# Substitutions in a helical minibinder against MraZ

Target, the transcriptional regulator MraZ from Candidatus Sneabacter namystus: MLQNLFLSTYTNSIDKKGRISVPANFRNMINKESQHLIACPSIKNSCVEVYDDVRLETISNAVKALPPYSAERDAFETVIMGEATMLSIDGEGRVILPKHFLQYAKINTKATFIGKGTTFEIWNPDELNAYMSKAKQIAKKNLSILKNT

Starting binder, 66 residues: GKAELRRAFRTSMEHRVKVADSQLNKMLEAGRQGNAEGYDWHRKFLLSFLKKMREDADEFDRRMRQ

Structure prediction before any mutation:
Amino acid sequence: MLQNLFLSTYTNSIDKKGRISVPANFRNMINKESQHLIACPSIKNSCVEVYDDVRLETISNAVKALPPYSAERDAFETVIMGEATMLSIDGEGRVILPKHFLQYAKINTKATFIGKGTTFEIWNPDELNAYMSKAKQIAKKNLSILKNT
Amino acid sequence: GKAELRRAFRTSMEHRVKVADSQLNKMLEAGRQGNAEGYDWHRKFLLSFLKKMREDADEFDRRMRQ
Repeated sequence: MLQNLFLSTYTNSIDKKGRISVPANFRNMINKESQHLIACPSIKNSCVEVYDDVRLETISNAVKALPPYSAERDAFETVIMGEATMLSIDGEGRVILPKHFLQYAKINTKATFIGKGTTFEIWNPDELNAYMSKAKQIAKKNLSILKNT
Repeated sequence: GKAELRRAFRTSMEHRVKVADSQLNKMLEAGRQGNAEGYDWHRKFLLSFLKKMREDADEFDRRMRQ
């Protein structure tokens, strides 16, 4: 088991146009993989998920395996594919998040980046703190069970 | 029966038209911003999505002939 169960976060300010710096560590990982950044709303949480081309294609192929005209396929196509937005990183390492993503994620003046392996997420900082507090509670409960066994 | 299946298909295709329209708008916005990379990405995504819509329509027609 890892000593620290919580992921590192990077919190940056966002301006009125929705412009925000992408953490250097995340930019470096993306450059090595040489793909586009694609932002989508998260199905599971009120946050923005950011994929590369390969990950988006993988999800799309899985969706194509769902029954034709199913509600699940329709929801993915409407929510994810309709909102998929390529993010361009400018010369200063910043991206512009469209306003509807800010509204969906309840992002105001600050946003937090959290790495998820081959993808990352962008959150309202307070929403992420609440989520992480719940994750810590679950981890402490599981560790307590192991100690008492 | 087949009438219910045709209604479900029409509804699904109406939603897909909205997805295509959304992607077209993102492509055009990228163009207005001088974002050549964004324009090209959304164009390719839109074309791929439209191709899949056509393939699904062809498959539906085949199933309705059975």

All structures were predicted, and every binding outcome was computed from their interfaces rather than measured.

The binder met the target with two helices. The first ran along target D74, E77 and M81 to T85. The second covered a largely hydrophobic patch formed by target H36, I38, L56 and M86, then passed M81 to reach K64, R73 and Y69. Each candidate was made from, and compared with, the best design so far, termed the template.

## 1. Q23V

Q23V gave a worse predicted binder. Binder Q23, on the first helix, had hydrogen-bonded to the backbone of target M81 and A84. Valine, short and nonpolar, only grazed M81, so the loss of those bonds was the likely cause. The candidate was discarded.

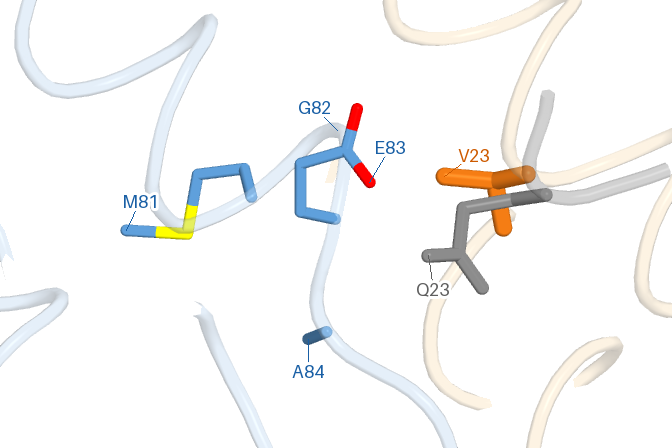
Q23V beside target M81, G82, E83 and A84, with the old side chain in gray, the new one in orange and target residues in blue. Dashes in these pictures mark polar contacts in a single prediction; only those that persist from model to model count as bonds in the text.

## 2. S22N

With S22N, the binder was predicted to bind more strongly. Asparagine still rested against target G82 but lacked serine's hydrogen bond to that backbone. On the second helix, binder F45 gained contact with target L56, so a small change in seating may have outweighed the missing bond. This candidate became the template.

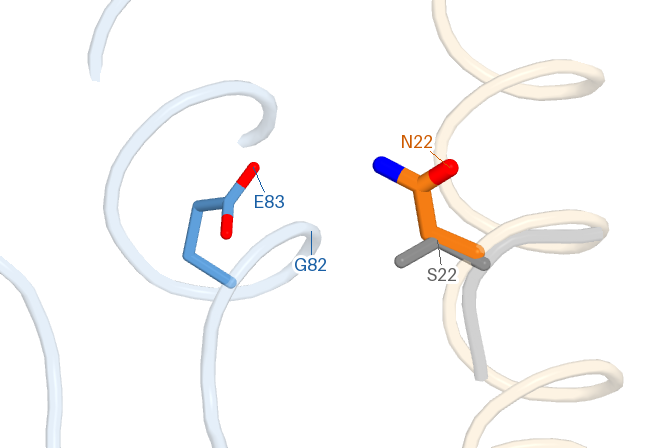
S22N beside target G82 and E83.

## 3. G1S/M13W

Computed affinity increased for G1S/M13W relative to the template. Neither the N-terminal residue nor position 13 on the first helix touched the target consistently, before or after. Elsewhere, binder S12 gained a hydrogen bond to target D74 as binder H15 lost one, binder V19 met target E77, and the backbone of binder F60 bonded to target Y69. The benefit was presumably indirect and could not be assigned to either substitution. Both were carried forward.

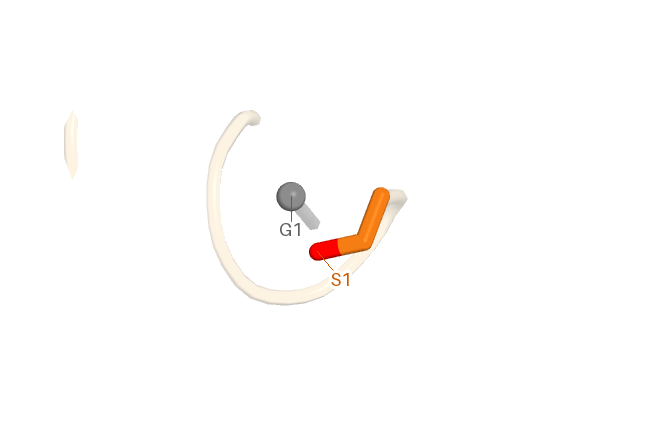
G1S, with no target residue near enough to be drawn.

## 4. F9L/R16I

F9L/R16I produced a far worse binder in the prediction. Leucine at binder position 9 preserved the contact with target Y69. Isoleucine at 16, however, gave up arginine's salt bridge to target E77 and found no lasting partner, while binder V19 separated from target E77 and M81. Removing a polar partner from this acidic stretch plausibly contributed, although the two substitutions were not separated.

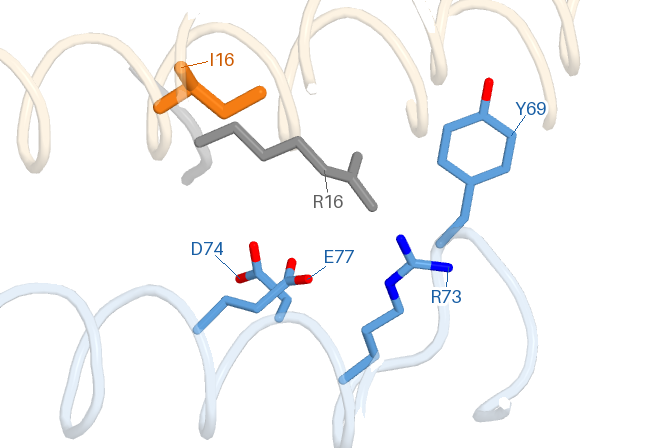
R16I beside target Y69, R73, D74 and E77.

## 5. S12K/F45A

Carrying S12K/F45A, the binder was expected to bind much less strongly. Lysine at 12 stayed against target Y69 but lost serine's hydrogen bond to target D74, forming no salt bridge despite its complementary charge. Alanine at 45 was too small to reach target L56 and M81 as phenylalanine had. Either loss could have mattered, and the template was unchanged.

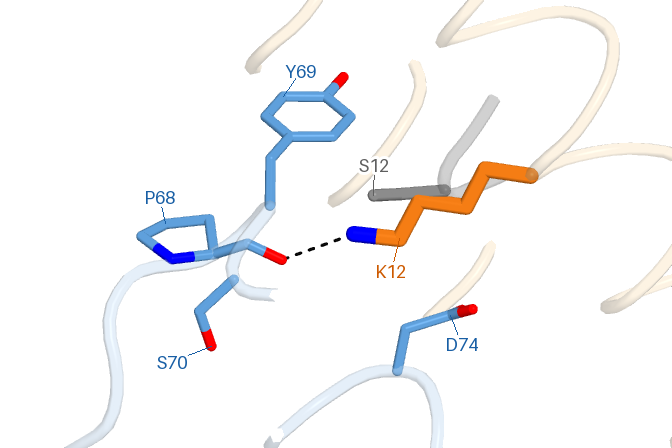
S12K beside target P68, Y69, S70 and D74.

## 6. F9Y/N22H

For F9Y/N22H, modelled affinity fell below that of the template. Binder positions 9 and 22 remained against target Y69 and G82, respectively. The histidine added a hydrogen bond to target E83, which also gained a salt bridge from binder K26. Only the contact between binder V19 and target E77 was lost, so the contacts did not readily explain the decline.

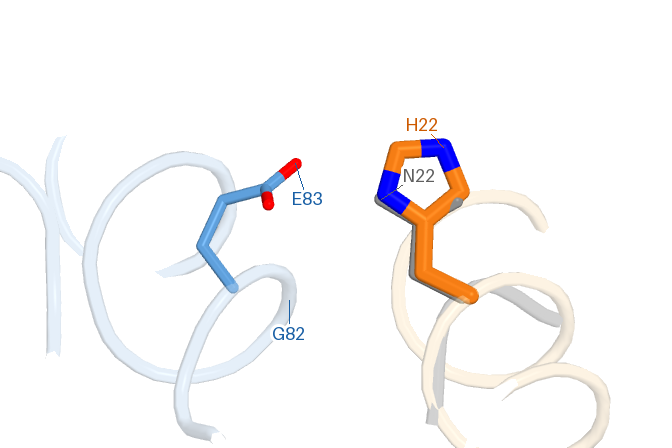
N22H beside target G82 and E83.

## 7. R16W/F60I

R16W/F60I yielded a much poorer predicted binder. Tryptophan replaced the salt bridge to target E77 with a hydrogen bond. Near the end of the second helix, binder I60 still touched target Y69 but lacked the backbone hydrogen bond that F60 had made. That loss, or the fit of a bulky ring among charged residues, may have been responsible.

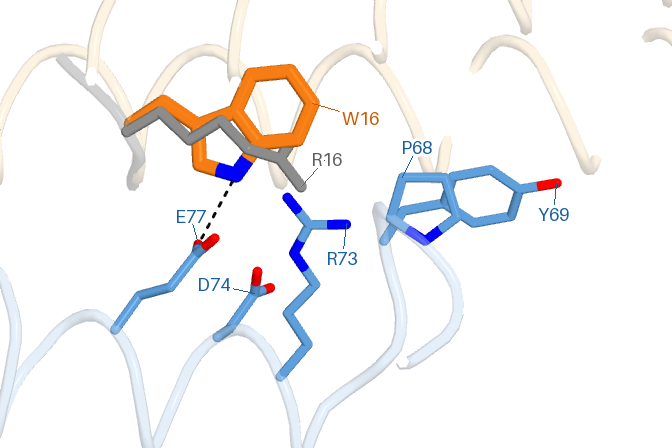
R16W beside target Y69, R73, D74 and E77.

## 8. H15K/K52D

After H15K/K52D, the binder was predicted to hold the target more tightly. Lysine at 15 lay against target D74, as histidine had. On the second helix, binder K52 had rested against another positive residue, target K64, and aspartate turned this pairing into a salt bridge. Charge complementarity was the likeliest explanation, although K52D was not tested alone. Binder F49 lost contact with target M81. Both substitutions entered the template.

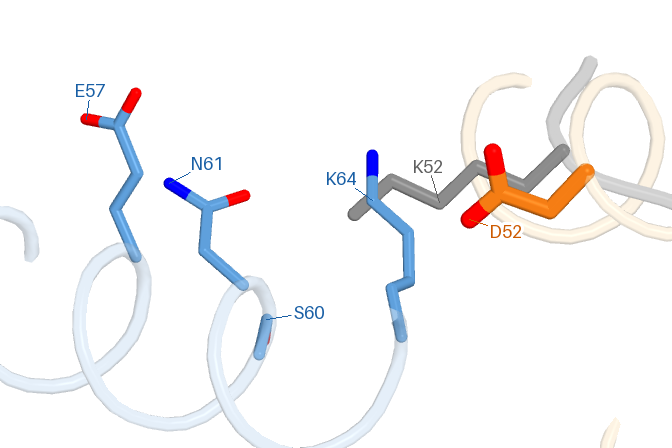
K52D beside target E57, S60, N61 and K64.

## 9. R16L/K26Y/F60L

Predicted affinity dropped sharply for R16L/K26Y/F60L. Tyrosine at 26 exchanged lysine's hydrogen bond to target T85 for bonds to target E83 and H100, and binder L60 kept the backbone bond to target Y69. Leucine at 16 merely brushed target E77. The lost salt bridge may have outweighed the new bonds, but the individual effects were unresolved.

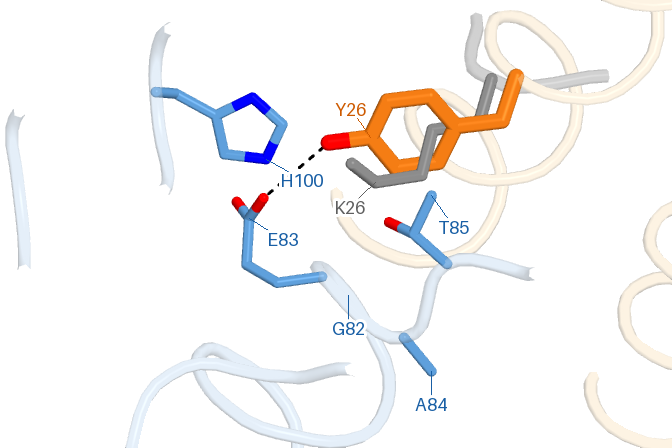
K26Y beside target E83, T85 and H100.

## 10. F9I/N35Y/W41I

F9I/N35Y/W41I made a far worse predicted binder. The candidate could not be placed reliably on the target, so its contacts were unknown. In the template, binder F9 touched target Y69, and loop residue N35 only skimmed target M86 and S88. Binder W41 covered target H36, I38, L56 and M86 and hydrogen-bonded to D53. Isoleucine offers neither that broad surface nor a side-chain donor, making W41I the leading suspect, though an unproven one.

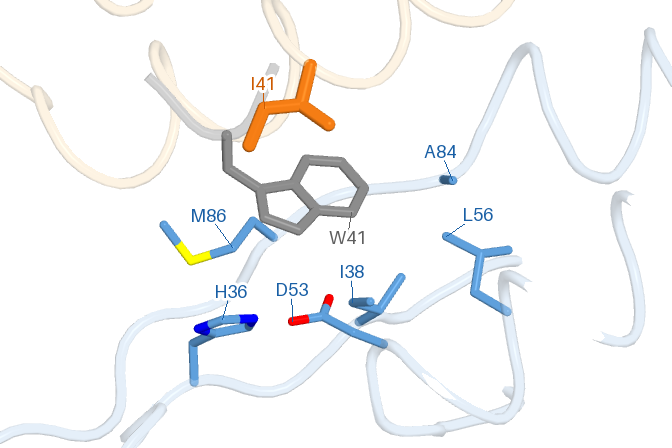
W41I laid onto the template's pose, beside target H36, I38, D53, L56, A84 and M86.

## 11. N22S/H42Y

With N22S/H42Y, weaker binding was expected. Serine regained its hydrogen bond to the backbone of target G82. Tyrosine at 42, on the second helix, kept the bond to the backbone of target M86 but leaned on M86 instead of T85. Binder Q23 lost its bond to target M81. The decline agreed with the earlier preference for asparagine over serine at 22, leaving the effect of H42Y uncertain.

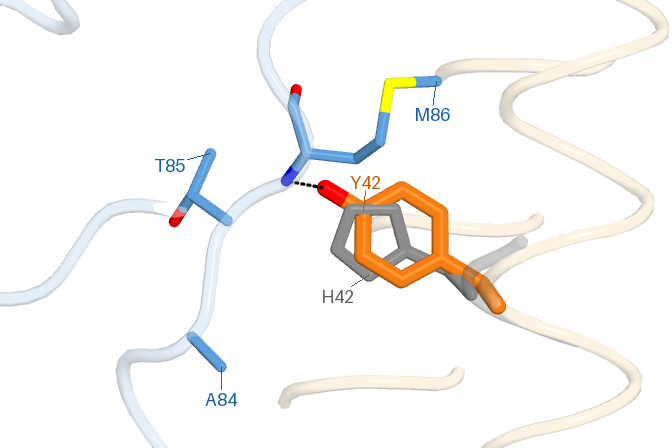
H42Y beside target A84, T85 and M86.

## 12. R16N/Q23R

R16N/Q23R greatly decreased computed affinity relative to the template. Arginine at 23 maintained the bonds to the backbone of target M81 and A84, but the short asparagine at 16 scarcely reached target E77. Binder N22 left target G82, and binder K26 lost its bond to target T85. New salt bridges from binder K15 to target D74 and E77 evidently did not compensate.

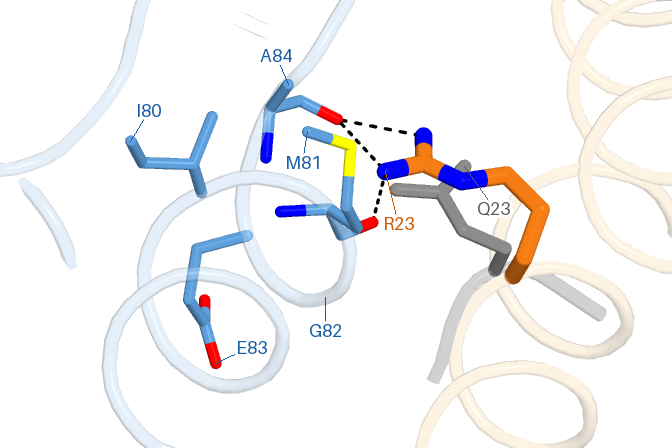
Q23R beside target I80 through A84.

## 13. V19I/Q23P/E59K

V19I/Q23P/E59K gave a much worse modelled binder. Isoleucine at 19 stayed on target E77 and M81 and traded G82 for T78. Lysine at 59 lost only a marginal contact with target Y69. Proline at 23 removed the bonds to target M81 and A84 and, lacking a backbone NH, may also have distorted the first helix.

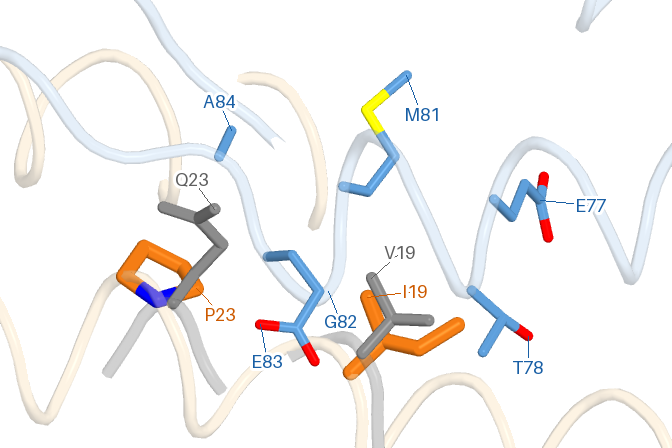
V19I and Q23P beside target E77, T78, M81, G82 and A84.

## 14. F9Y/S12M/Q23S

Once altered by F9Y/S12M/Q23S, the binder was predicted to bind far more weakly. Binder Y9 and M12 both lay against target Y69, but methionine could not reproduce serine's hydrogen bond to target D74. Serine at 23, although polar, appeared too short to reach the backbone of target M81 and A84. These lost bonds offered a plausible explanation.

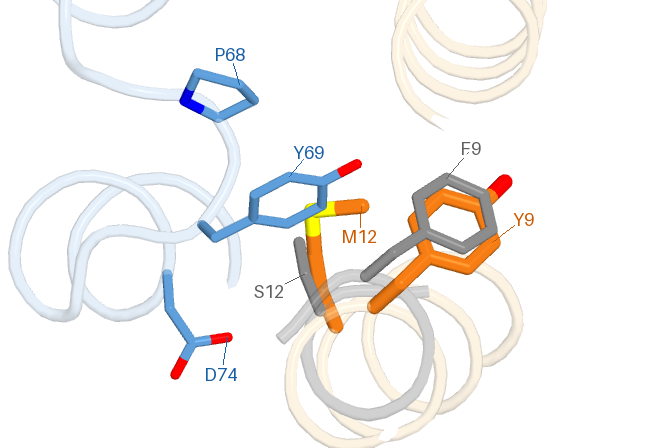
S12M and F9Y beside target P68, Y69 and D74.

## 15. H42Y/F45L/D56L

Modelled affinity for H42Y/F45L/D56L was far below that of the template. Tyrosine at 42 retained the bond to the backbone of target M86. Leucine at 45 lost target L56 and only grazed M81 and A84. Leucine at binder position 56 sat against target P68, Y69 and R73 but forfeited aspartate's salt bridge to R73. Lost charge pairing, looser packing or both may have contributed.

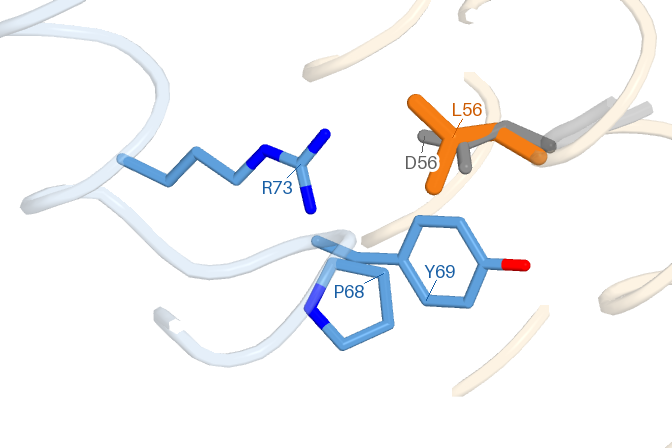
Binder D56L beside target P68, Y69 and R73.

## 16. E14Q/R16Q/F45L

E14Q/R16Q/F45L gave a better predicted binder. Position 14 had no lasting target contact in either form. Glutamine at 16 replaced the salt bridge to target E77 with a hydrogen bond and removed a positive charge from beside target R73, possibly easing repulsion. Leucine at 45 again made only light contact, while binder F49 regained target M81. No substitution could be credited alone, but neither R16 nor F45 was indispensable. All three changes were kept.

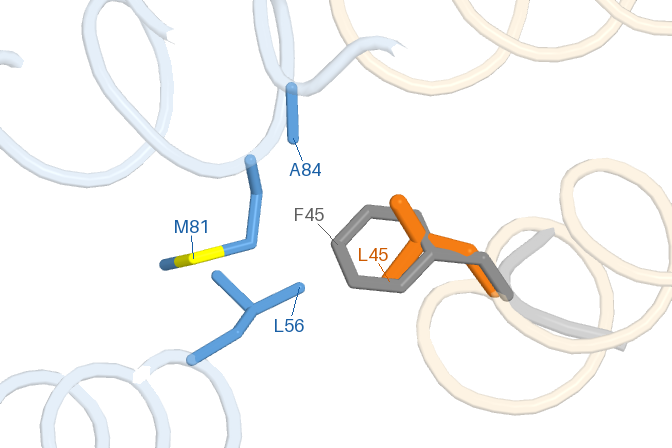
F45L beside target L56, M81 and A84.

## The resulting design

Best design overall: SKAELRRAFRTSWQKQVKVADNQLNKMLEAGRQGNAEGYDWHRKLLLSFLKDMREDADEFDRRMRQ

This design carried G1S/M13W/E14Q/H15K/R16Q/S22N/F45L/K52D. It was predicted to bind far better than the starting binder, and its interface was modelled with confidence.

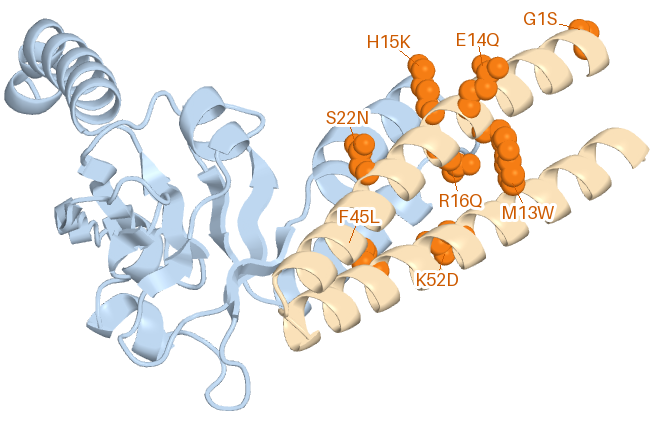
The final complex, with the target in pale blue, the binder in pale orange and side chains that differ from the start as orange spheres.

## What the predictions favored against MraZ

On the binder's first helix, the predictions favored polar side chains of suitable reach. The clearest case was Q23, bonded to the backbone of target M81 and A84. Every candidate that replaced it fared worse, including the single substitution to valine. Asparagine outperformed serine at 22, against target G82. Evidence elsewhere came from combined substitutions and was less certain. It supported serine at 12 for target D74 and a long, flexible donor, glutamine or arginine, at 16 for target E77.

On the second helix, the favored design paired acidic D52 and D56 with target K64 and R73, and kept the large aromatic W41 over target H36, I38, L56 and M86, bonded to D53. Nonpolar binder V19 and F49 covered target M81, while position 45 accommodated phenylalanine or, in one combination, leucine. Toward the ends of the site, binder L5 and F9 rested on target Y69, and binder K26 and H42 engaged target E83, T85 and M86.

The predictions argued against aliphatic, bulky aromatic or short side chains at binder position 16, short side chains or proline at 23, shrinking W41, alanine at 45, a positive charge facing target K64 and removal of the acid facing target R73. Every candidate that replaced binder F9, H42 or F60 also fared worse, though always alongside other changes. Added hydrogen bonds or salt bridges did not by themselves ensure better predicted binding, since several candidates gained them and still fell behind the template.